# Minibinder mutations against an HTH hxlR-type domain-containing protein

The target was an HTH hxlR-type domain-containing protein from the Bacteroidota/Chlorobiota group.

Target sequence: MRKESSTNLENEVQINASCGMAYTLDLIGGRWKPTILWRLLNYGSLRYSKLRKSMPNVSERILILQLRELENDGLVNRMIYPEVPPRVEYKLTELGLRLEPVLRLLSDWGDANRPTGD

Starting design, a minibinder: MTERQKELLKELLKIAEKYSIDDMLDYFAVYGDPEDDELFEKMEKIIKEKWKKNYGDDEYEEFFEEV

Predicted starting complex, target first:
Amino acid sequence: MRKESSTNLENEVQINASCGMAYTLDLIGGRWKPTILWRLLNYGSLRYSKLRKSMPNVSERILILQLRELENDGLVNRMIYPEVPPRVEYKLTELGLRLEPVLRLLSDWGDANRPTGD
Amino acid sequence: MTERQKELLKELLKIAEKYSIDDMLDYFAVYGDPEDDELFEKMEKIIKEKWKKNYGDDEYEEFFEEV
């Protein structure tokens, strides 16, 4: 049987289309995106400054890039309110809210399995 | 830094002084260019100094214990 793949990009798309786990991790995987989504789920919406303060180990650059990726992927909305100076908030989209069961299971697993000290 | 980004940095400092660090951070999140290494290096230093001045080391740890 002849292999029909033609490019590395096409191969990556085919692999992701055939594996739900790979697709999900490409979308929300990594050190920061699940935590960003979890905080927005629990608080509804957050100012950029508040979100940044809740994540001290992330740099400004990385957090801004992560938020832009989540926005581009349709999981997060950026809301700019016309105050002086403007106030900026982030919240989950309808698609992002549908991740709640997934994020809750991840949190529950972490809570049950993380070290508790002595 | 370009002249445009030098003007952005000046505006950010005015916002922090006149309004708040939170307002400065929000503005920076919209208009900052993540590809400009020098801009982010300067802003990270400014944020670190203003964070420490406004929150202190103790409030820094308390804030994260709540999360």
């Amino acid at each position: 049987m002849r292999k029909e793949s033609s490019t590395n990009l096409e191969n990556e798309v085919q692999i992701n289309a055939s594996c739900g786990m790979a697709y999900t991790l490409d979308l929300i995987g990594g050190r920061w995106k699940p935590t960003i989504l979890w905080r927005l789920l629990n608080y509804g919406s957050l100012r950029y400054s508040k979100l940044r303060k809740s994540m001290p180990n992330v740099s400004e650059r990385i957090l801004i890039l992560q938020l832009r990726e989540l926005e581009n992927d349709g999981l997060v909305n950026r809301m700019i309110y016309p105050e002086v100076p403007p106030r900026v908030e982030y919240k989950l989209t309808e698609l992002g809210l549908r991740l709640e069961p997934v994020l809750r299971l991840l949190s529950d697993w972490g809570d049950a399995n993380r070290p508790t000290g002595d | 830094m370009t002249e445009r980004q030098k003007e952005l940095l000046k505006e950010l400092l005015k916002i922090a002084e006149k309004y708040s660090i939170d307002d400065m951070l929000d503005y920076f999140a919209v208009y900052g260019d993540p590809e400009d290494d020098e801009l982010f290096e300067k802003m990270e230093k400014i944020i670190k100094e203003k964070w420490k001045k406004n929150y202190g080391d103790d409030e820094y740890e308390e804030f994260f214990e709540e999360v």

Every structure and every binding outcome reported here was computed by a model, none was measured, and whether any of these designs really binds is unknown.

## Helix 2 and the target's strands

Trial 1 placed glutamate in place of Asp23, alanine in place of Leu25 and glycine in place of Phe64. In the starting design, the first reference, Asp23 formed a salt bridge with target Arg47 and lay against target Pro85. Leu25 rested on target Tyr48 and Ser49, while Phe64 made only light contact with target Lys53. The predicted call was reduced binding, so the reference stayed as it was. None of the three new residues had a contact that could be read with confidence. Alanine and glycine offer less surface than the residues they replaced, which may have contributed, but the mutations were not separated.

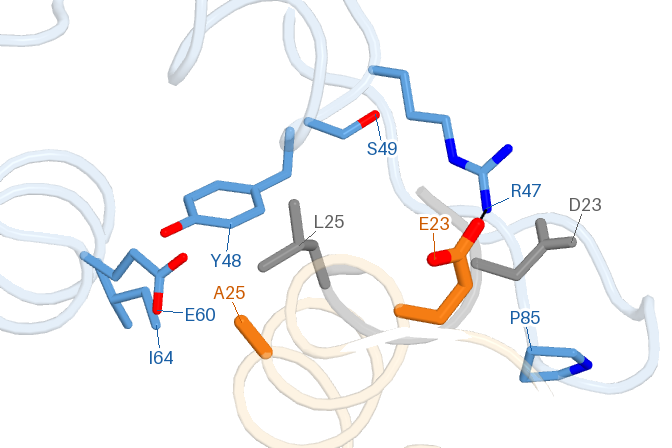
Glutamate in place of Asp23 and alanine in place of Leu25, near target Arg47, Tyr48, Ser49, Glu60, Ile64 and Pro85; the old side chains are gray, the new ones orange and the target's residues blue. Each close-up shows one of several predicted models, with close polar atoms joined by dashes; some don't hold up in repeat predictions, and the text doesn't count them.

Trial 2 placed isoleucine in place of Val30, a helix 2 residue that sat against target Val88. With this single mutation, recognition of the target was predicted to improve greatly, and Ile30 was carried forward into the reference. Ile30 reached target Ile80 and Pro86 as well as Val88, and its backbone hydrogen-bonded to target Arg78. The likely reason is size: isoleucine is slightly larger than valine and equally greasy, which suits a nonpolar patch.

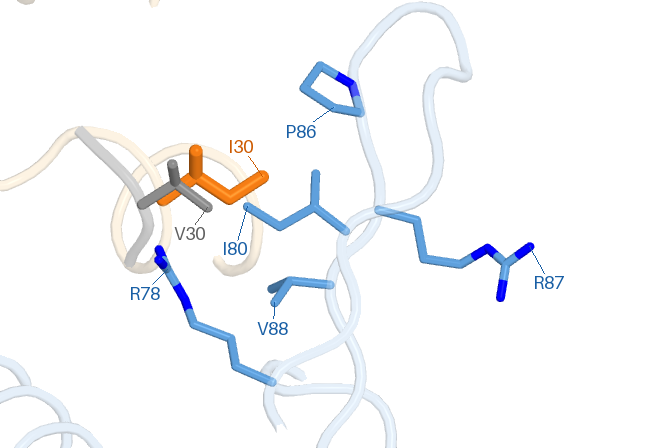
Isoleucine in place of Val30, with target Arg78, Ile80, Pro86, Arg87 and Val88.

## Helix 3 and the outer loops

Trial 3 placed leucine in place of Glu44 on helix 3 and aspartate in place of Val67 in the C-terminal loop. Glu44 had lightly touched target Glu60, and Val67 had grazed target Asn57. The double mutant looked like an improvement in the predictions, and both mutations entered the reference. Leu44 now lay against Glu60, Asp67 had no lasting contact, and the binder's Glu41 gained a salt bridge with target Arg61. Removing a negative charge facing Glu60 may have helped, though the pair was not tested apart.

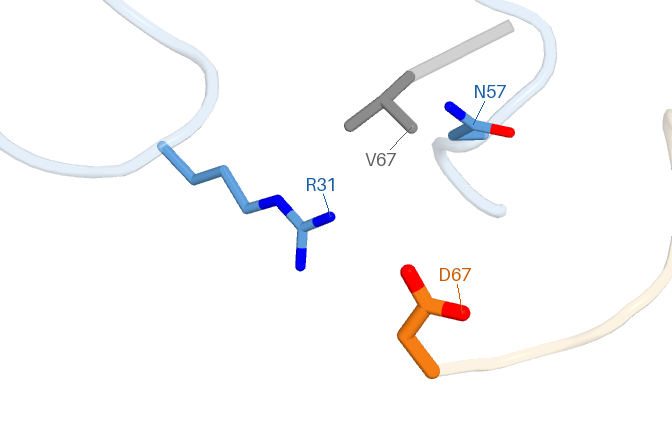
Aspartate in place of Val67, with target Arg31 and Asn57 and the old binder laid onto the new pose.

Trial 4 placed histidine in place of Glu35, a loop residue without a lasting target contact. The mutation presumably made the binder about on par with the reference, which was kept. His35 brushed target Leu65, while the binder's neighboring Asp33 lost a salt bridge with target Arg68. A weak gain and a nearby loss may have offset each other.

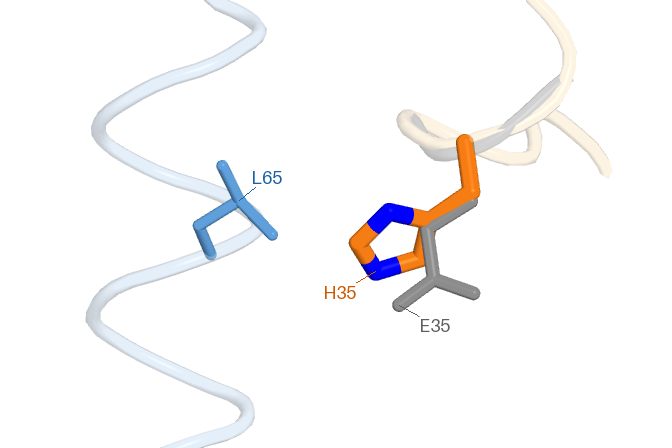
Histidine in place of Glu35, with target Leu65.

Trial 5 placed lysine in place of Glu65, also a loop residue without a lasting target contact. Predicted binding probably persisted about unchanged, and the reference was kept. Lys65 made only a light contact with target Asn57, too little to suggest a clear effect in either direction.

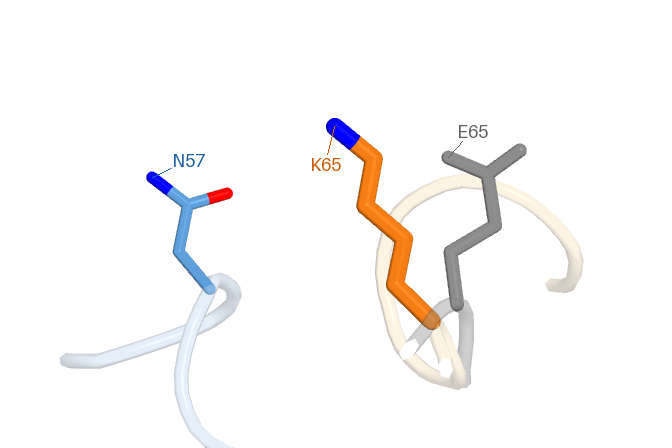
Lysine in place of Glu65, with target Asn57.

## Helix 2 beside helix 3

Trial 6 placed phenylalanine in place of Tyr27 and valine in place of Ile30. Tyr27 rested on target Pro86, and Ile30 covered target Ile80, Pro86 and Val88. The double mutant showed reduced predicted binding and was not adopted. Phe27 kept its contact with Pro86, but Val30 no longer reached that proline, and the binder's Pro34 lost its contact with target Arg68. The smaller side chain at position 30 is a plausible cause, in keeping with trial 2, although Phe27 cannot be excluded.

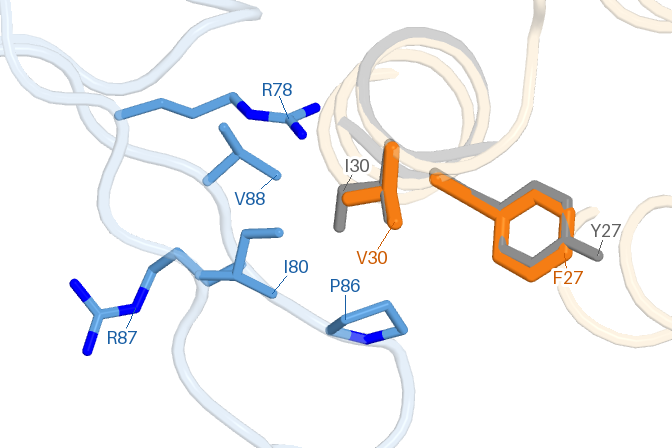
Valine in place of Ile30 and phenylalanine in place of Tyr27, with target Arg78, Ile80, Pro86, Arg87 and Val88.

Trial 7 placed asparagine in place of Glu41, alanine in place of Tyr60 and lysine in place of Glu65. Glu41 held a salt bridge with target Arg61; the other two had no lasting target contact. The predicted call was enhanced binding, and all three mutations joined the reference. Asn41 hydrogen-bonded to Arg61, Ala60 stayed clear of the target, and Lys65 lightly touched target Ser59. The binder's Asp67 gained a hydrogen bond to Ser59, while Asp33 lost its salt bridge with target Arg68. These mixed changes do not clearly explain the gain, and lysine at position 65 had made little difference alone.

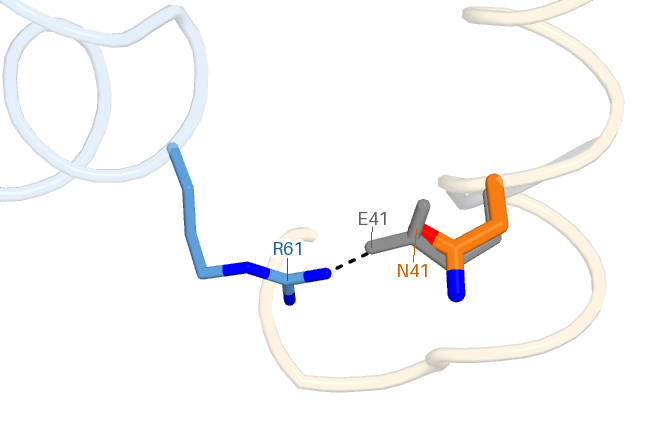
Asparagine in place of Glu41, with target Arg61.

Trial 8 placed phenylalanine in place of Asp37, which formed a salt bridge with target Arg61 from helix 3. With this mutation, recognition of the target was expected to deteriorate sharply, and the reference was kept. Phe37 did lie against Arg61 and target Ile64. However, the binder's Pro34 lost its backbone hydrogen bond to Arg61 and its contact with Ile64, and Phe28 came away from target Glu60. Phenylalanine has no charge to pair with arginine, which probably accounts for part of the loss.

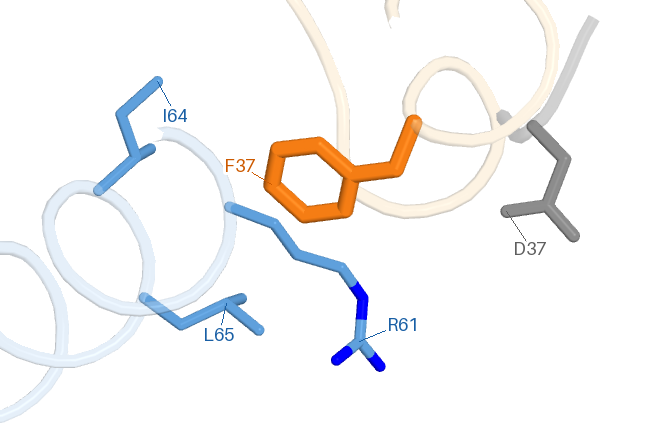
Phenylalanine in place of Asp37, with target Arg61, Ile64 and Leu65.

Trial 9 placed asparagine in place of Leu25, isoleucine in place of Asp26 and serine in place of Asp67. Leu25 rested on target Tyr48 and Ser49. Asp26 formed a salt bridge with target Arg47, and its side chain hydrogen-bonded to Ser49 and to the backbone of Ser49 and Val88. Asp67 hydrogen-bonded to target Ser59. The triple mutant looked like a large step backward in the predictions, and none of it was kept. No contact from the new residues could be placed with confidence. Isoleucine cannot replace the charge or hydrogen bonds of Asp26, a likely contributor among three simultaneous mutations.

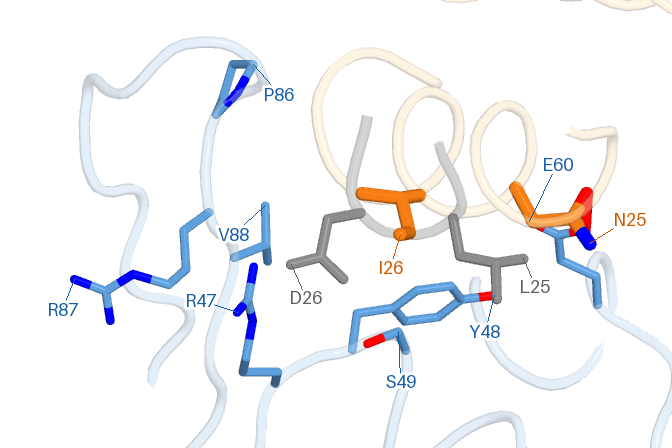
Isoleucine in place of Asp26 and asparagine in place of Leu25, with target Arg47, Tyr48, Ser49, Glu60, Pro86, Arg87 and Val88.

Trial 10 placed arginine in place of Ile21 and isoleucine in place of Phe40. Ile21 lightly touched target Lys53, whereas Phe40 covered target Glu60, Arg61 and Ile64. The double mutant was presumably far inferior to the reference, which did not change. Arg21 found no lasting contact, and Ile40 kept only Arg61. The binder's Asn41 also lost its hydrogen bond to Arg61. Isoleucine lacks the broad aromatic ring of phenylalanine, a likely factor, though Arg21 also put a positive charge in the vicinity of Lys53.

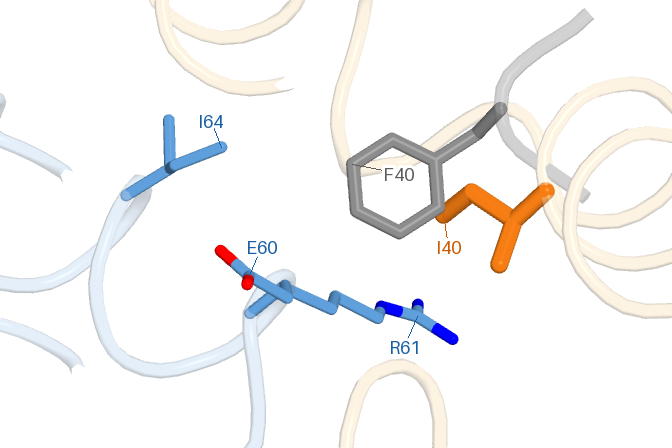
Isoleucine in place of Phe40, with target Glu60, Arg61 and Ile64.

## The Tyr19 loop and helix 4

Trial 11 placed methionine in place of Tyr19 and asparagine in place of Phe64. Tyr19 lay on target Val84 and Pro85, and Phe64 on target Glu60. Predicted binding probably deteriorated by a wide margin, and the reference stood. Met19 kept Pro85 but not Val84, and Asn64 had no lasting contact. The binder's Ile15 also lost Pro85. Loss of both aromatic rings fits the result, without showing which mattered more.

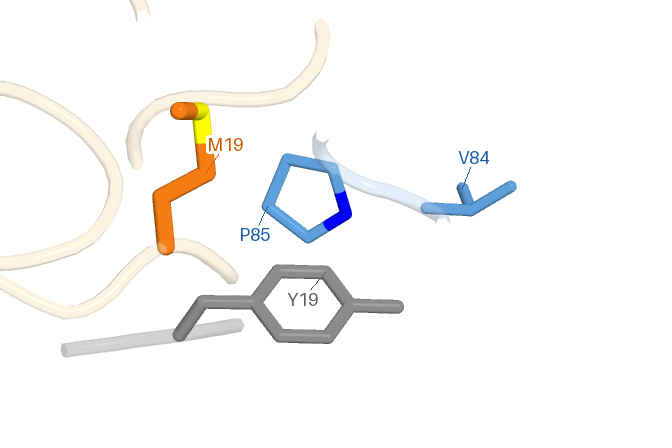
Methionine in place of Tyr19, with target Val84 and Pro85.

Trial 12 placed leucine in place of Tyr19, glutamate in place of Phe63 and threonine in place of Lys65. Tyr19 made the contacts described above. Phe63 covered target Arg52 and Lys53 and hydrogen-bonded to Arg52 through its backbone, while Lys65 grazed target Ser59. The triple mutant showed greatly reduced predicted binding and was set aside. Leu19 again kept only Pro85. Glu63 gained a salt bridge with Arg52 and retained the backbone hydrogen bond, but lost the broader coverage; Thr65 still grazed Ser59. The new ion pair apparently did not make up for the lost aromatic surface.

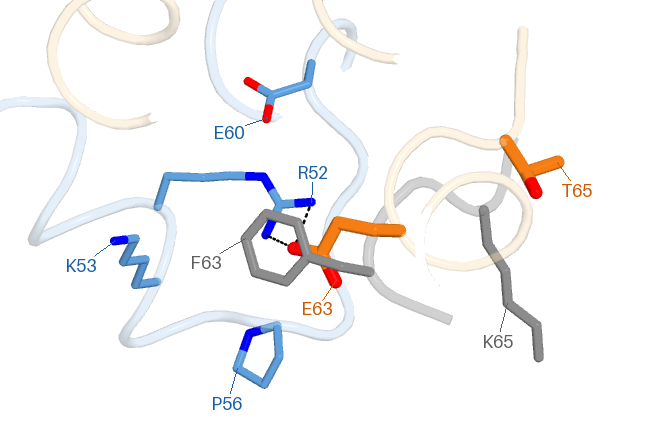
Glutamate in place of Phe63 and threonine in place of Lys65, with target Arg52, Lys53, Pro56 and Glu60.

## Helix 2 and the C-terminal loop

Trial 13 placed valine in place of Ala29, Ile30 and Asp67. Ala29 touched target Tyr48 and hydrogen-bonded to target Arg78 through its backbone. Ile30 covered Ile80, Pro86 and Val88, and Asp67 hydrogen-bonded to Ser59. The predicted call was reduced binding, and the reference was retained. Val29 reached Tyr48, Ile64 and Val88 but lost the backbone hydrogen bond. Val30 made only light contacts, Val67 made none that lasted, and the binder's Asp26 lost its hydrogen bonds to Ser49. Valine's inability to hydrogen-bond through its side chain may have counted at position 67, but the three effects remain entangled.

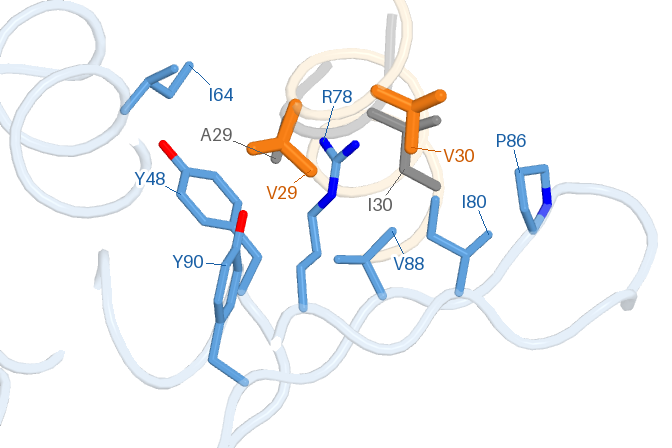
Valine in place of Ala29 and Ile30, with target Tyr48, Ile64, Arg78, Ile80, Pro86, Val88 and Tyr90.

Trial 14 placed leucine in place of Phe28, phenylalanine in place of Trp51 and asparagine in place of Glu66. Phe28 lay against target Glu60 and Ile64, Trp51 against target Lys53, and Glu66 had no lasting contact. With these mutations, recognition of the target was predicted to improve, and all three were carried forward. Leu28 kept both contacts, while Phe51 lost Lys53. The side chain of Asn66 hydrogen-bonded to the backbone of target Asn57, and the binder's Asp33 regained its salt bridge with Arg68. Asn66's new polar contact is a plausible contributor, but the gain belongs to the set.

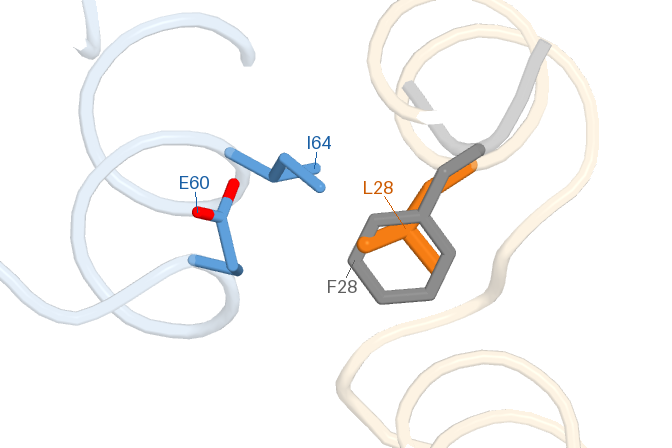
Leucine in place of Phe28, with target Glu60 and Ile64.

Trial 15 placed tyrosine in place of Glu35, which lightly touched target Arg61, Leu65 and Arg68. In the predictions the mutant looked like a wash, and the reference was kept. Tyr35 settled against Leu65. Its larger surface may simply have replaced the light contacts given up elsewhere.

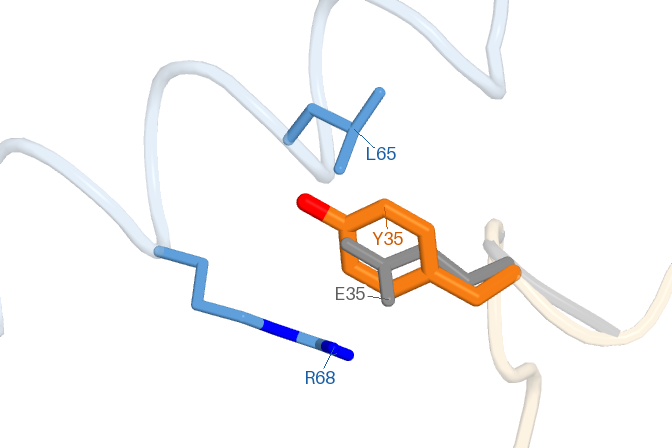
Tyrosine in place of Glu35, with target Leu65 and Arg68.

Trial 16 placed aspartate in place of Ile30, serine in place of Asp33 and methionine in place of Phe63. Ile30 covered the Ile80, Pro86 and Val88 patch, Asp33 formed a salt bridge with Arg68, and Phe63 covered Arg52 and Lys53. The triple mutant was presumably inferior to the reference, which remained in place. Asp30 gained a salt bridge with Arg78 but kept only Val88 from the patch. Ser33 touched Arg68 lightly, and Met63 lost Lys53. A charged residue is poorly suited to a nonpolar patch, one likely reason among three mutations.

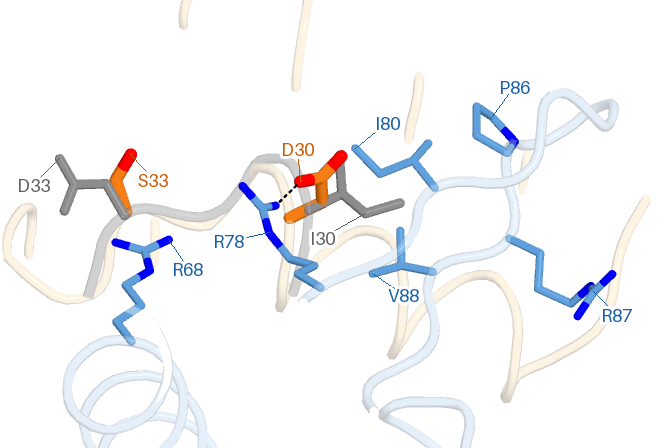
Aspartate in place of Ile30 and serine in place of Asp33, with target Arg68, Arg78, Ile80, Pro86, Arg87 and Val88.

## The final design

The best design overall was the reference set in trial 14, predicted to bind far better than the starting design. It combined the mutations carried forward from trials 2, 3, 7 and 14.

Final design: MTERQKELLKELLKIAEKYSIDDMLDYLAIYGDPEDDELFNKMLKIIKEKFKKNYGDDEAEEFFKND

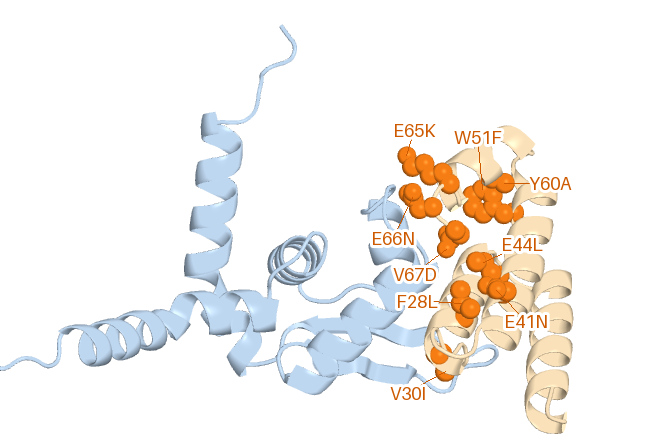
The whole final complex, with the target in pale blue, the binder in pale orange and the side chains that differ from the start as orange spheres.

## What this target wants from a binder

The predictions favor a greasy, well-filled center on helix 2. Isoleucine at position 30 has the clearest support, since it was tested alone against valine; both later returns to valine, and the change to aspartate, fared worse in combination with other mutations. Leu25 and Ala29 appear worth keeping beside it.

Around that center, the target's arginines favor acidic partners. Asp37, facing Arg61, is the best supported, because its replacement was tested alone. Asp26, facing Arg47, is probably important too, although it was changed only alongside others. Near Arg61, asparagine at position 41 was compatible with a gain.

Aromatic residues seem to suit positions 19, 40 and 63, where every smaller or nonaromatic replacement accompanied a predicted loss, always with other mutations. Near target Glu60, leucine at position 44 looks preferable to glutamate. In the C-terminal loop, Asn66 and Asp67 belonged to favorable sets, while position 35 tolerated histidine and tyrosine with little predicted effect. The mutations to avoid are those that shrink or charge the helix 2 center, remove the acids facing arginines, or trade away the aromatic surface.